Interviewer: A lysine juts from a helix of this XRE family transcriptional regulator toward an acidic loop of our antibody Fv.

The target is: MKGVVNVNDIKAIISERIKQRLKQLNLKQKDLVEQTGQSKSTINKIVNGTVTPRVDLLIPISRVLDVSIDWLVANEKEVEHGGKMEEEIINMLRQVDEKKKVRIYFIILYILVLLNDKKK

The starting Fv is: VH: EVQLVQSGAEVKKPGESLKISCKGSGYTFIGTAIGWVRQMPGKGLEWMGIIYLRLSTTSYSPSFQGQVTISADKSITTAYLQWSSLKASDTAMYYCARYNLPSGIQAFDLWGQGTLVTVSS VL: DIVMTQTPLSSPVTLGQPASISCRSSQSLLDDEGDTDLSWLQQRPGQPPRLLIYEVSNRFSGVPDRFSGSGAGTDFTLKISRVEAEDVGVYYCMQHSYEPPTFGGGTKVEIK

Modelled complex:
């Protein structure tokens, strides 16, 4: 383990991840305030890393930013780089109803069988 | 195509309830917000309130707080504006508008065609 | 609530001549993130509003370059460099820097 998470630094890590995601989405702090319904002071303290947010605040923040709580706390930083295409596919699948997911599953299986046959 | 389509004109009597709709299509509805604007006959635009669709968070102008209810059904990409008891002074054109949060312009860039509500005895 | 004051109330203009519309806010629209969320809307007769200018000076997609916005703080201006017949209508400034969003009273542009 690389010692990625220091308990004394967790509020700074969350702050940096929130700022990074706001920039990626071209969102402002006021967009978090308005969408989460939290006070401006509370959001400002969390974004600037002066307080550690409670879980009941992390959940709505993570949903507005469209990321997992694990991502916000840097729990899976290295996986994030290696799984970009897989995450995009998963996000596409989340928008499809369960019946269509079953069909997609069998299509993928069929394609994988064809690709493995060509390796022989 | 990207559009907001509102429900048709309404003719009502005082005291009746009403729910008008605004359906978004051609874009990712849930990442945006829908605001509601009133225009009384021959008058300007008045902000009523907004619903942010990801968490269904609402915010109302002080003038309309407690007078109307803003809601949404995300499964059919539709926002609503609702009165429990209409007054003659509610006679107006009502517009919905998209606030385009994730596209980077952060403005009300798409407007519905309007719903005329007429309330008379 | 931030009061938005537009002048003039009516702007009769000869075809091909410029028009200038002023919008003044009761307090600065510069927010604490450094942005100024001031938009200009056009409402042609019998039509819904449409976005012309966002964030003071950015022309929205499909808006002709004869429309320009400028200003800062409490003073904002929409200019039409050369008024055409299709520009007839009512123009509104709208702030959404601070809740609640508020509109100016409107400026009617019409051909003399």
């Amino acid at each position: 383990m690389k010692g990625v998470v220091n308990v004394n630094d967790i509020k700074a890590i969350i702050s940096e991840r929130i700022k990074q995601r706001l920039k990626q989405l071209n969102l402002k702090q006021k967009d978090l305030v308005e969408q989460t319904g939290q006070s401006k002071s509370t959001i400002n303290k969390i974004v600037n890393g002066t307080v550690t947010p409670r879980v009941d605040l992390l959940i709505p923040i993570s949903r507005v930013l469209d990321v997992s709580i694990d991502w916000l706390v840097a729990n899976e930083k290295e996986v994030e780089h290696g799984g970009k295409m897989e995450e995009e596919i998963i996000n596409m699948l989340r928008q499809v109803d369960e019946k269509k997911k079953v069909r997609i599953y069998f299509i993928i299986l069929y394609i994988l069988v064809l690709l493995n046959d060509k390796k022989k | 195509e990207v559009q907001l389509v509102q429900s048709g004109a309404e003719v009502k009597k005082p005291g009746e309830s009403l729910k008008i709709s605004c359906k978004g299509s051609g874009y990712t509805f849930i990442g945006t917000a829908i605001g509601w604007v009133r225009q009384m006959p021959g008058k300007g635009l008045e902000w009523m309130g907004i619903i942010y669709l990801r968490l269904s968070t609402t915010s109302y102008s002080p003038s309309f707080q407690g007078q109307v209810t803003i809601s949404a059904d995300k499964s059919i990409t539709t926002a609503y504006l609702q009165w429990s008891s209409l007054k003659a002074s509610d006679t107006a054109m009502y517009y919905c508008a998209r606030y385009n949060l994730p596209s980077g312009i952060q403005a009300f860039d798409l407007w519905g065609q309007g719903t005329l509500v007429t309330v008379s005895s | 609530d931030i009061v938005m004051t537009q002048t003039p109330l009516s702007s009769p203009v000869t075809l091909g001549q410029p028009a200038s519309i002023s919008c003044r806010s009761s307090q600065s629209l510069l927010d604490d993130e450094g942005d100024t969320d001031l938009s200009w809307l056009q409402q042609r007769p019998g039509q819904p509003p449409r976005l012309l200018i966002y964030e003071v000076s950015n022309r929205f997609s499909g808006v002709p370059d004869r429309f320009s916005g400028s200003g800062a703080g409490t003073d904002f201006t929409l200019k039409i460099s050369r008024v055409e017949a299709e520009d007839v209508g009512v123009y509104y400034c709208m702030q959404h820097s601070y809740e609640p969003p508020t509109f100016g009273g409107g400026t009617k542009v019409e051909i003399k």

How do they meet?

Designer: That lysine, Lys30, and nearby Lys28 face the light chain, LC. The heavy chain, HC, covers target Leu27, Glu34, Gln35 and the patch around Val64. Numbering runs sequentially along each chain. All structures and outcomes here are computed, not measured.

Interviewer: Is HC glycine 104 to valine worth making?

Designer: Probably not; binding is predicted to fall. This CDR-H3 glycine hydrogen-bonds through its backbone to target Asn26, while the mutant has no reliable pose. The loop may need glycine's small size or flexibility.

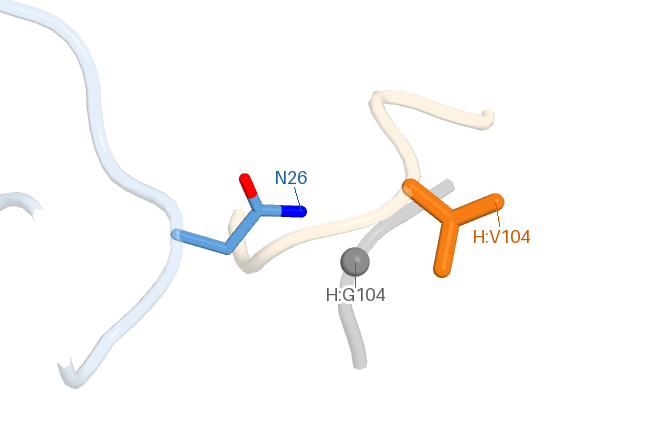
HC glycine 104 to valine, overlaid on the parent pose near target Asn26, with the old residue gray, the new orange and the target blue. In every panel, a dashed line is a polar contact in that particular model; a bond that most other predictions lack is treated as absent in the text.

Interviewer: Could LC serine 97 to threonine boost binding?

Designer: No, binding likely stays level. This CDR-L3 position hydrogen-bonds to target Lys30 through its backbone, which threonine does too. Serine stays.

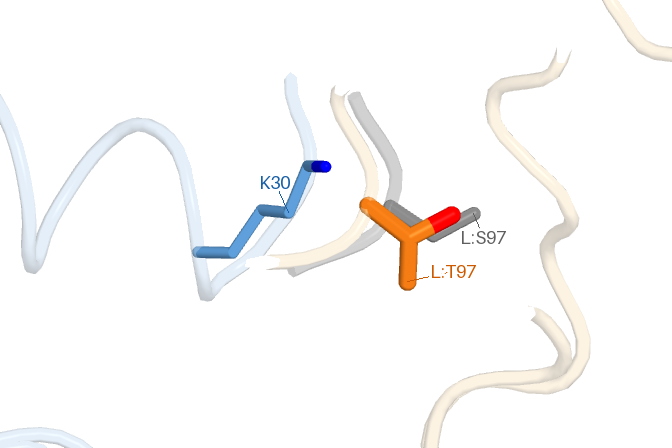
LC serine 97 to threonine, beside target Lys30.

Interviewer: Can LC aspartate 37 to tyrosine be regarded as beneficial?

Designer: Yes, it is predicted to help, and this mutant becomes the parent sequence. In CDR-L1, salt bridges to target Lys28 and Lys30 give way to tyrosine lying against Lys30. LC Asp35 also stops packing against Lys28, and LC Ser97 loses its hydrogen bond. Those losses don't explain a gain; perhaps this very acidic loop benefits from shedding a charge.

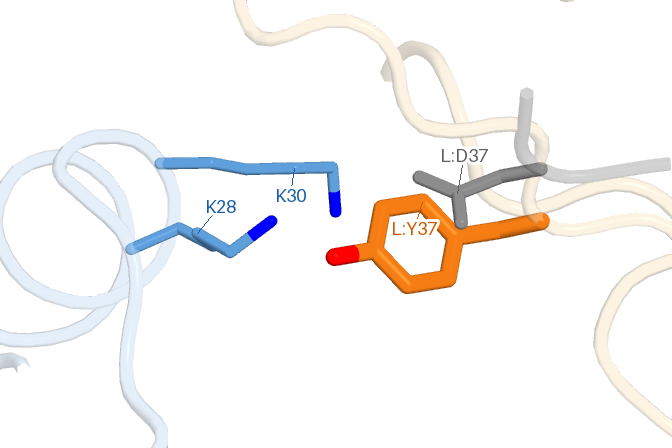
LC aspartate 37 to tyrosine, with target Lys28 and Lys30.

Interviewer: True or false: the HC arginine 54 to asparagine mutant binds less tightly than the parent sequence.

Designer: True, it is predicted to bind less tightly. Either CDR-H2 residue hydrogen-bonds to the backbone of target Arg63, but only arginine also rests against Arg63 and Val64. Asparagine seems too short to cover that surface.

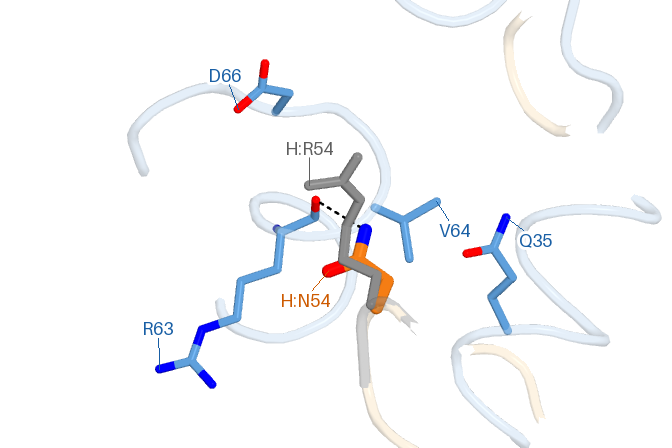
HC arginine 54 to asparagine, near target Arg63 and Val64.

Interviewer: Does LC tyrosine 37 to valine reduce binding?

Designer: No, predicted binding holds, though valine only grazes target Lys30. Other contacts shift: LC Asp31 gains a salt bridge to Lys30, for instance, while HC Tyr52 and Gln106 lose hydrogen bonds. The tie suggests that removing aspartate matters more than adding a ring. Tyrosine stays.

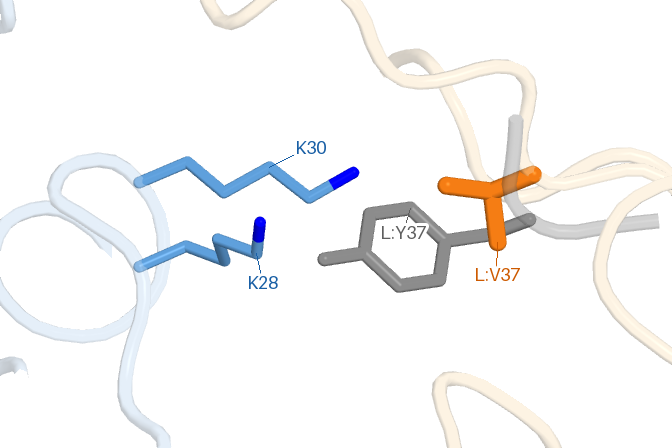
LC tyrosine 37 to valine, with target Lys28 and Lys30.

Interviewer: In what direction, if any, would LC serine 97 to phenylalanine move binding?

Designer: Sharply downward, the prediction says. Serine now just brushes target Lys30, and the mutant settles into no convincing pose. Since threonine is tolerated, the ring probably needs more room than there is.

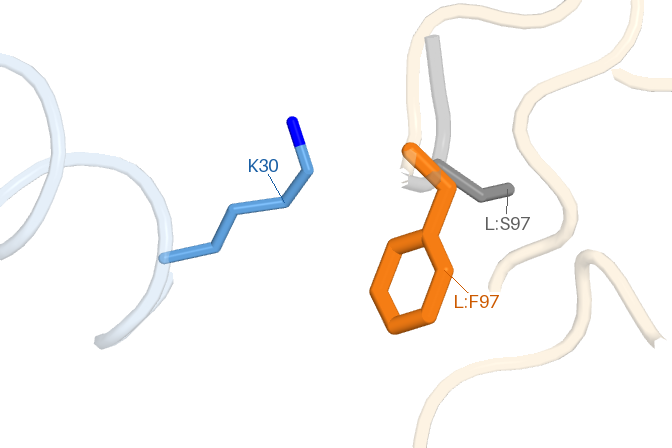
LC serine 97 to phenylalanine, overlaid on the parent pose beside target Lys30.

Interviewer: I'm thinking about HC leucine 101 to proline. Worth it?

Designer: Probably, yes. A gain is predicted, and the replacement joins the parent sequence. Leucine touches target Leu27, whereas proline nestles against both Leu27 and Asp31 of the target. Next door, HC Pro102 gains a backbone hydrogen bond to target Asn26. Proline's rigidity may hold CDR-H3 in a suitable shape.

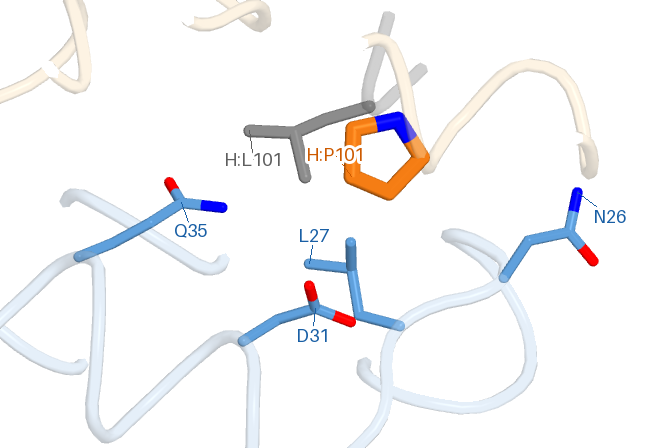
HC leucine 101 to proline, near target Asn26, Leu27 and Asp31.

Interviewer: Could HC tyrosine 52 to glycine strengthen binding?

Designer: No, it likely weakens it greatly. This CDR-H2 tyrosine lies across target Glu34 and Gln35 and hydrogen-bonds to Glu34. Glycine removes the whole side chain, and no dependable pose remains.

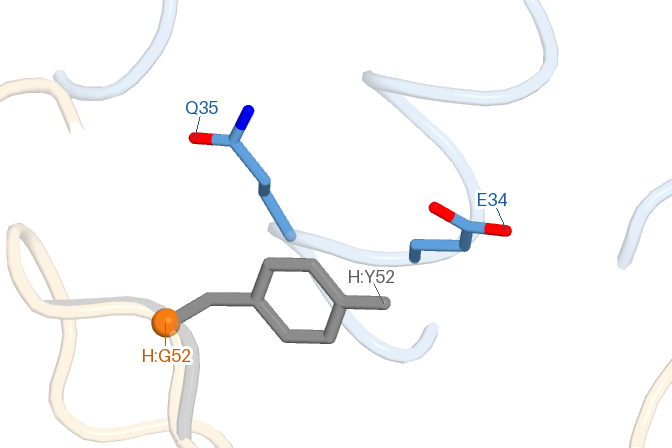
HC tyrosine 52 to glycine, overlaid on the parent pose by target Glu34 and Gln35.

Interviewer: Would HC tyrosine 52 to leucine count as beneficial?

Designer: No, it is predicted to be highly detrimental. Again the complex cannot be placed with confidence. Hydrophobic bulk alone appears insufficient against target Glu34 and Gln35, which may need the flat ring, the hydroxyl or both.

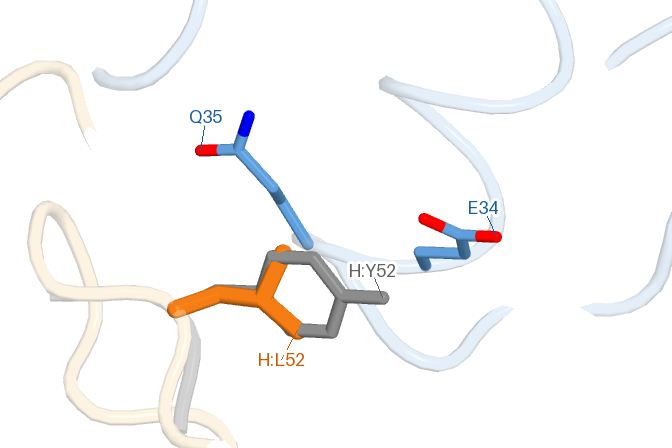
HC tyrosine 52 to leucine, with target Glu34 and Gln35.

Interviewer: True or false: HC proline 102 to arginine loosens binding.

Designer: False; tighter binding is predicted, making this the parent sequence. Arginine keeps the backbone hydrogen bond to target Asn26 and adds packing against Leu25 and Leu27. That contact, plausibly through its long hydrocarbon stem, seems to outweigh the like charge of target Arg21 nearby.

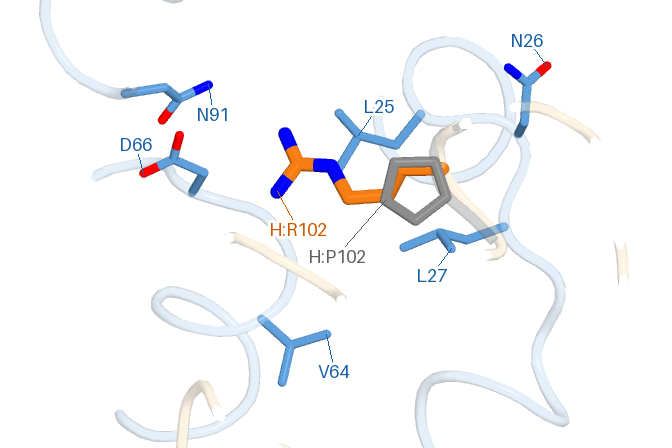
HC proline 102 to arginine, with the earlier binder overlaid on the new pose near target Leu25, Asn26 and Leu27.

Interviewer: Does HC arginine 102 to tryptophan reduce binding?

Designer: Yes, a large drop is expected. Tryptophan still meets target Leu25 and Leu27 and reaches Asp66, but the backbone bond to Asn26 disappears, and HC Pro101 loses contact with target Asp31. The broad ring may displace the loop.

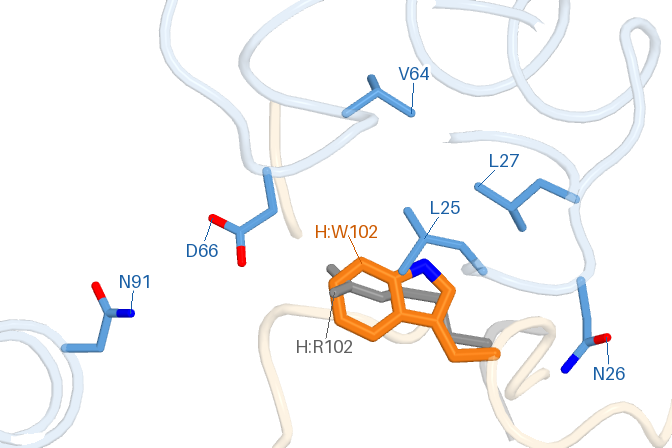
HC arginine 102 to tryptophan, near target Leu25, Asn26, Leu27 and Asp66.

Interviewer: Which way, if any, would HC arginine 102 to lysine move binding?

Designer: Neither; predicted binding stays put. Lysine preserves the leucine packing and the bond to target Asn26, adding a salt bridge to Asp66 and a hydrogen bond to the Val64 backbone. These extras bring no clear benefit, so a long, flexible chain may be what counts. Arginine stays.

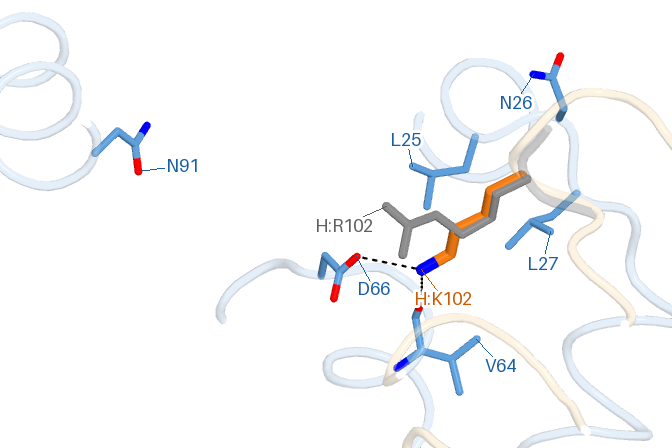
HC arginine 102 to lysine, near target Leu25, Leu27, Val64 and Asp66.

Interviewer: Is HC isoleucine 30 to threonine worthwhile?

Designer: Not for binding; no change is expected. Neither residue makes lasting contact with the target from this CDR-H1 position, and isoleucine stays.

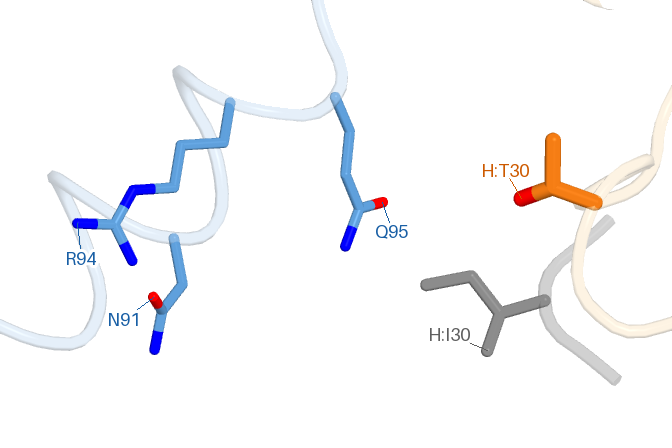
HC isoleucine 30 to threonine, with target Asn91, Arg94 and Gln95.

Interviewer: Could HC proline 101 to asparagine boost binding?

Designer: No, it likely cuts binding steeply. Asparagine still touches target Leu27 and hydrogen-bonds to target Asp31. However, HC Arg102 loses its bond to Asn26, and HC Arg54 and Leu55 lose packing against target Arg63 and Val64, respectively. That fits proline shaping a loop on which the wider interface depends.

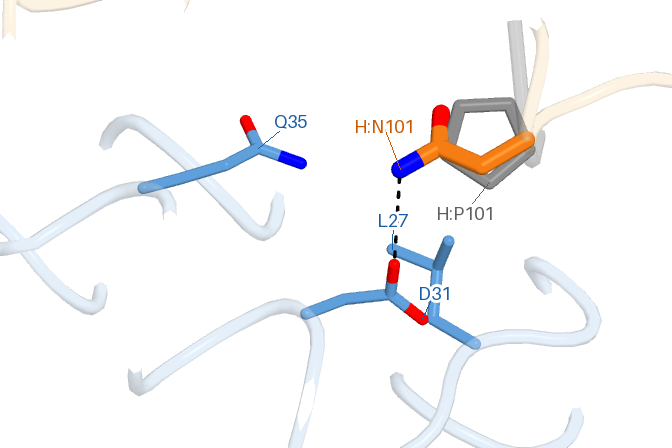
HC proline 101 to asparagine, near target Leu27, Asp31 and Gln35.

Interviewer: Which sequence ranks highest overall?

Designer: The one carrying LC Tyr37, HC Pro101 and HC Arg102, predicted to bind far better than the start: VH: EVQLVQSGAEVKKPGESLKISCKGSGYTFIGTAIGWVRQMPGKGLEWMGIIYLRLSTTSYSPSFQGQVTISADKSITTAYLQWSSLKASDTAMYYCARYNPRSGIQAFDLWGQGTLVTVSS VL: DIVMTQTPLSSPVTLGQPASISCRSSQSLLDDEGDTYLSWLQQRPGQPPRLLIYEVSNRFSGVPDRFSGSGAGTDFTLKISRVEAEDVGVYYCMQHSYEPPTFGGGTKVEIK

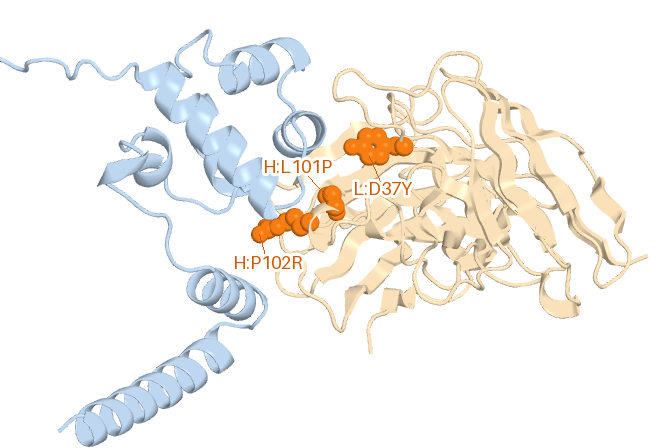
The final complex, with the target pale blue, the binder pale orange and side chains differing from the start as orange spheres.

Interviewer: So what does this target want from a binder?

Designer: The predictions favor tyrosine at HC 52 against target Glu34 and Gln35, and arginine's reach at HC 54 over Arg63 and Val64. Along target Leu25 to Leu27, they favor proline at HC 101, arginine or lysine at 102, and glycine at 104. Facing target Lys30, they prefer an uncharged residue at LC 37 and a small one at LC 97.

They argue against bulky aromatics at LC 97 or HC 102, and against giving up packing or loop shape for an extra polar contact.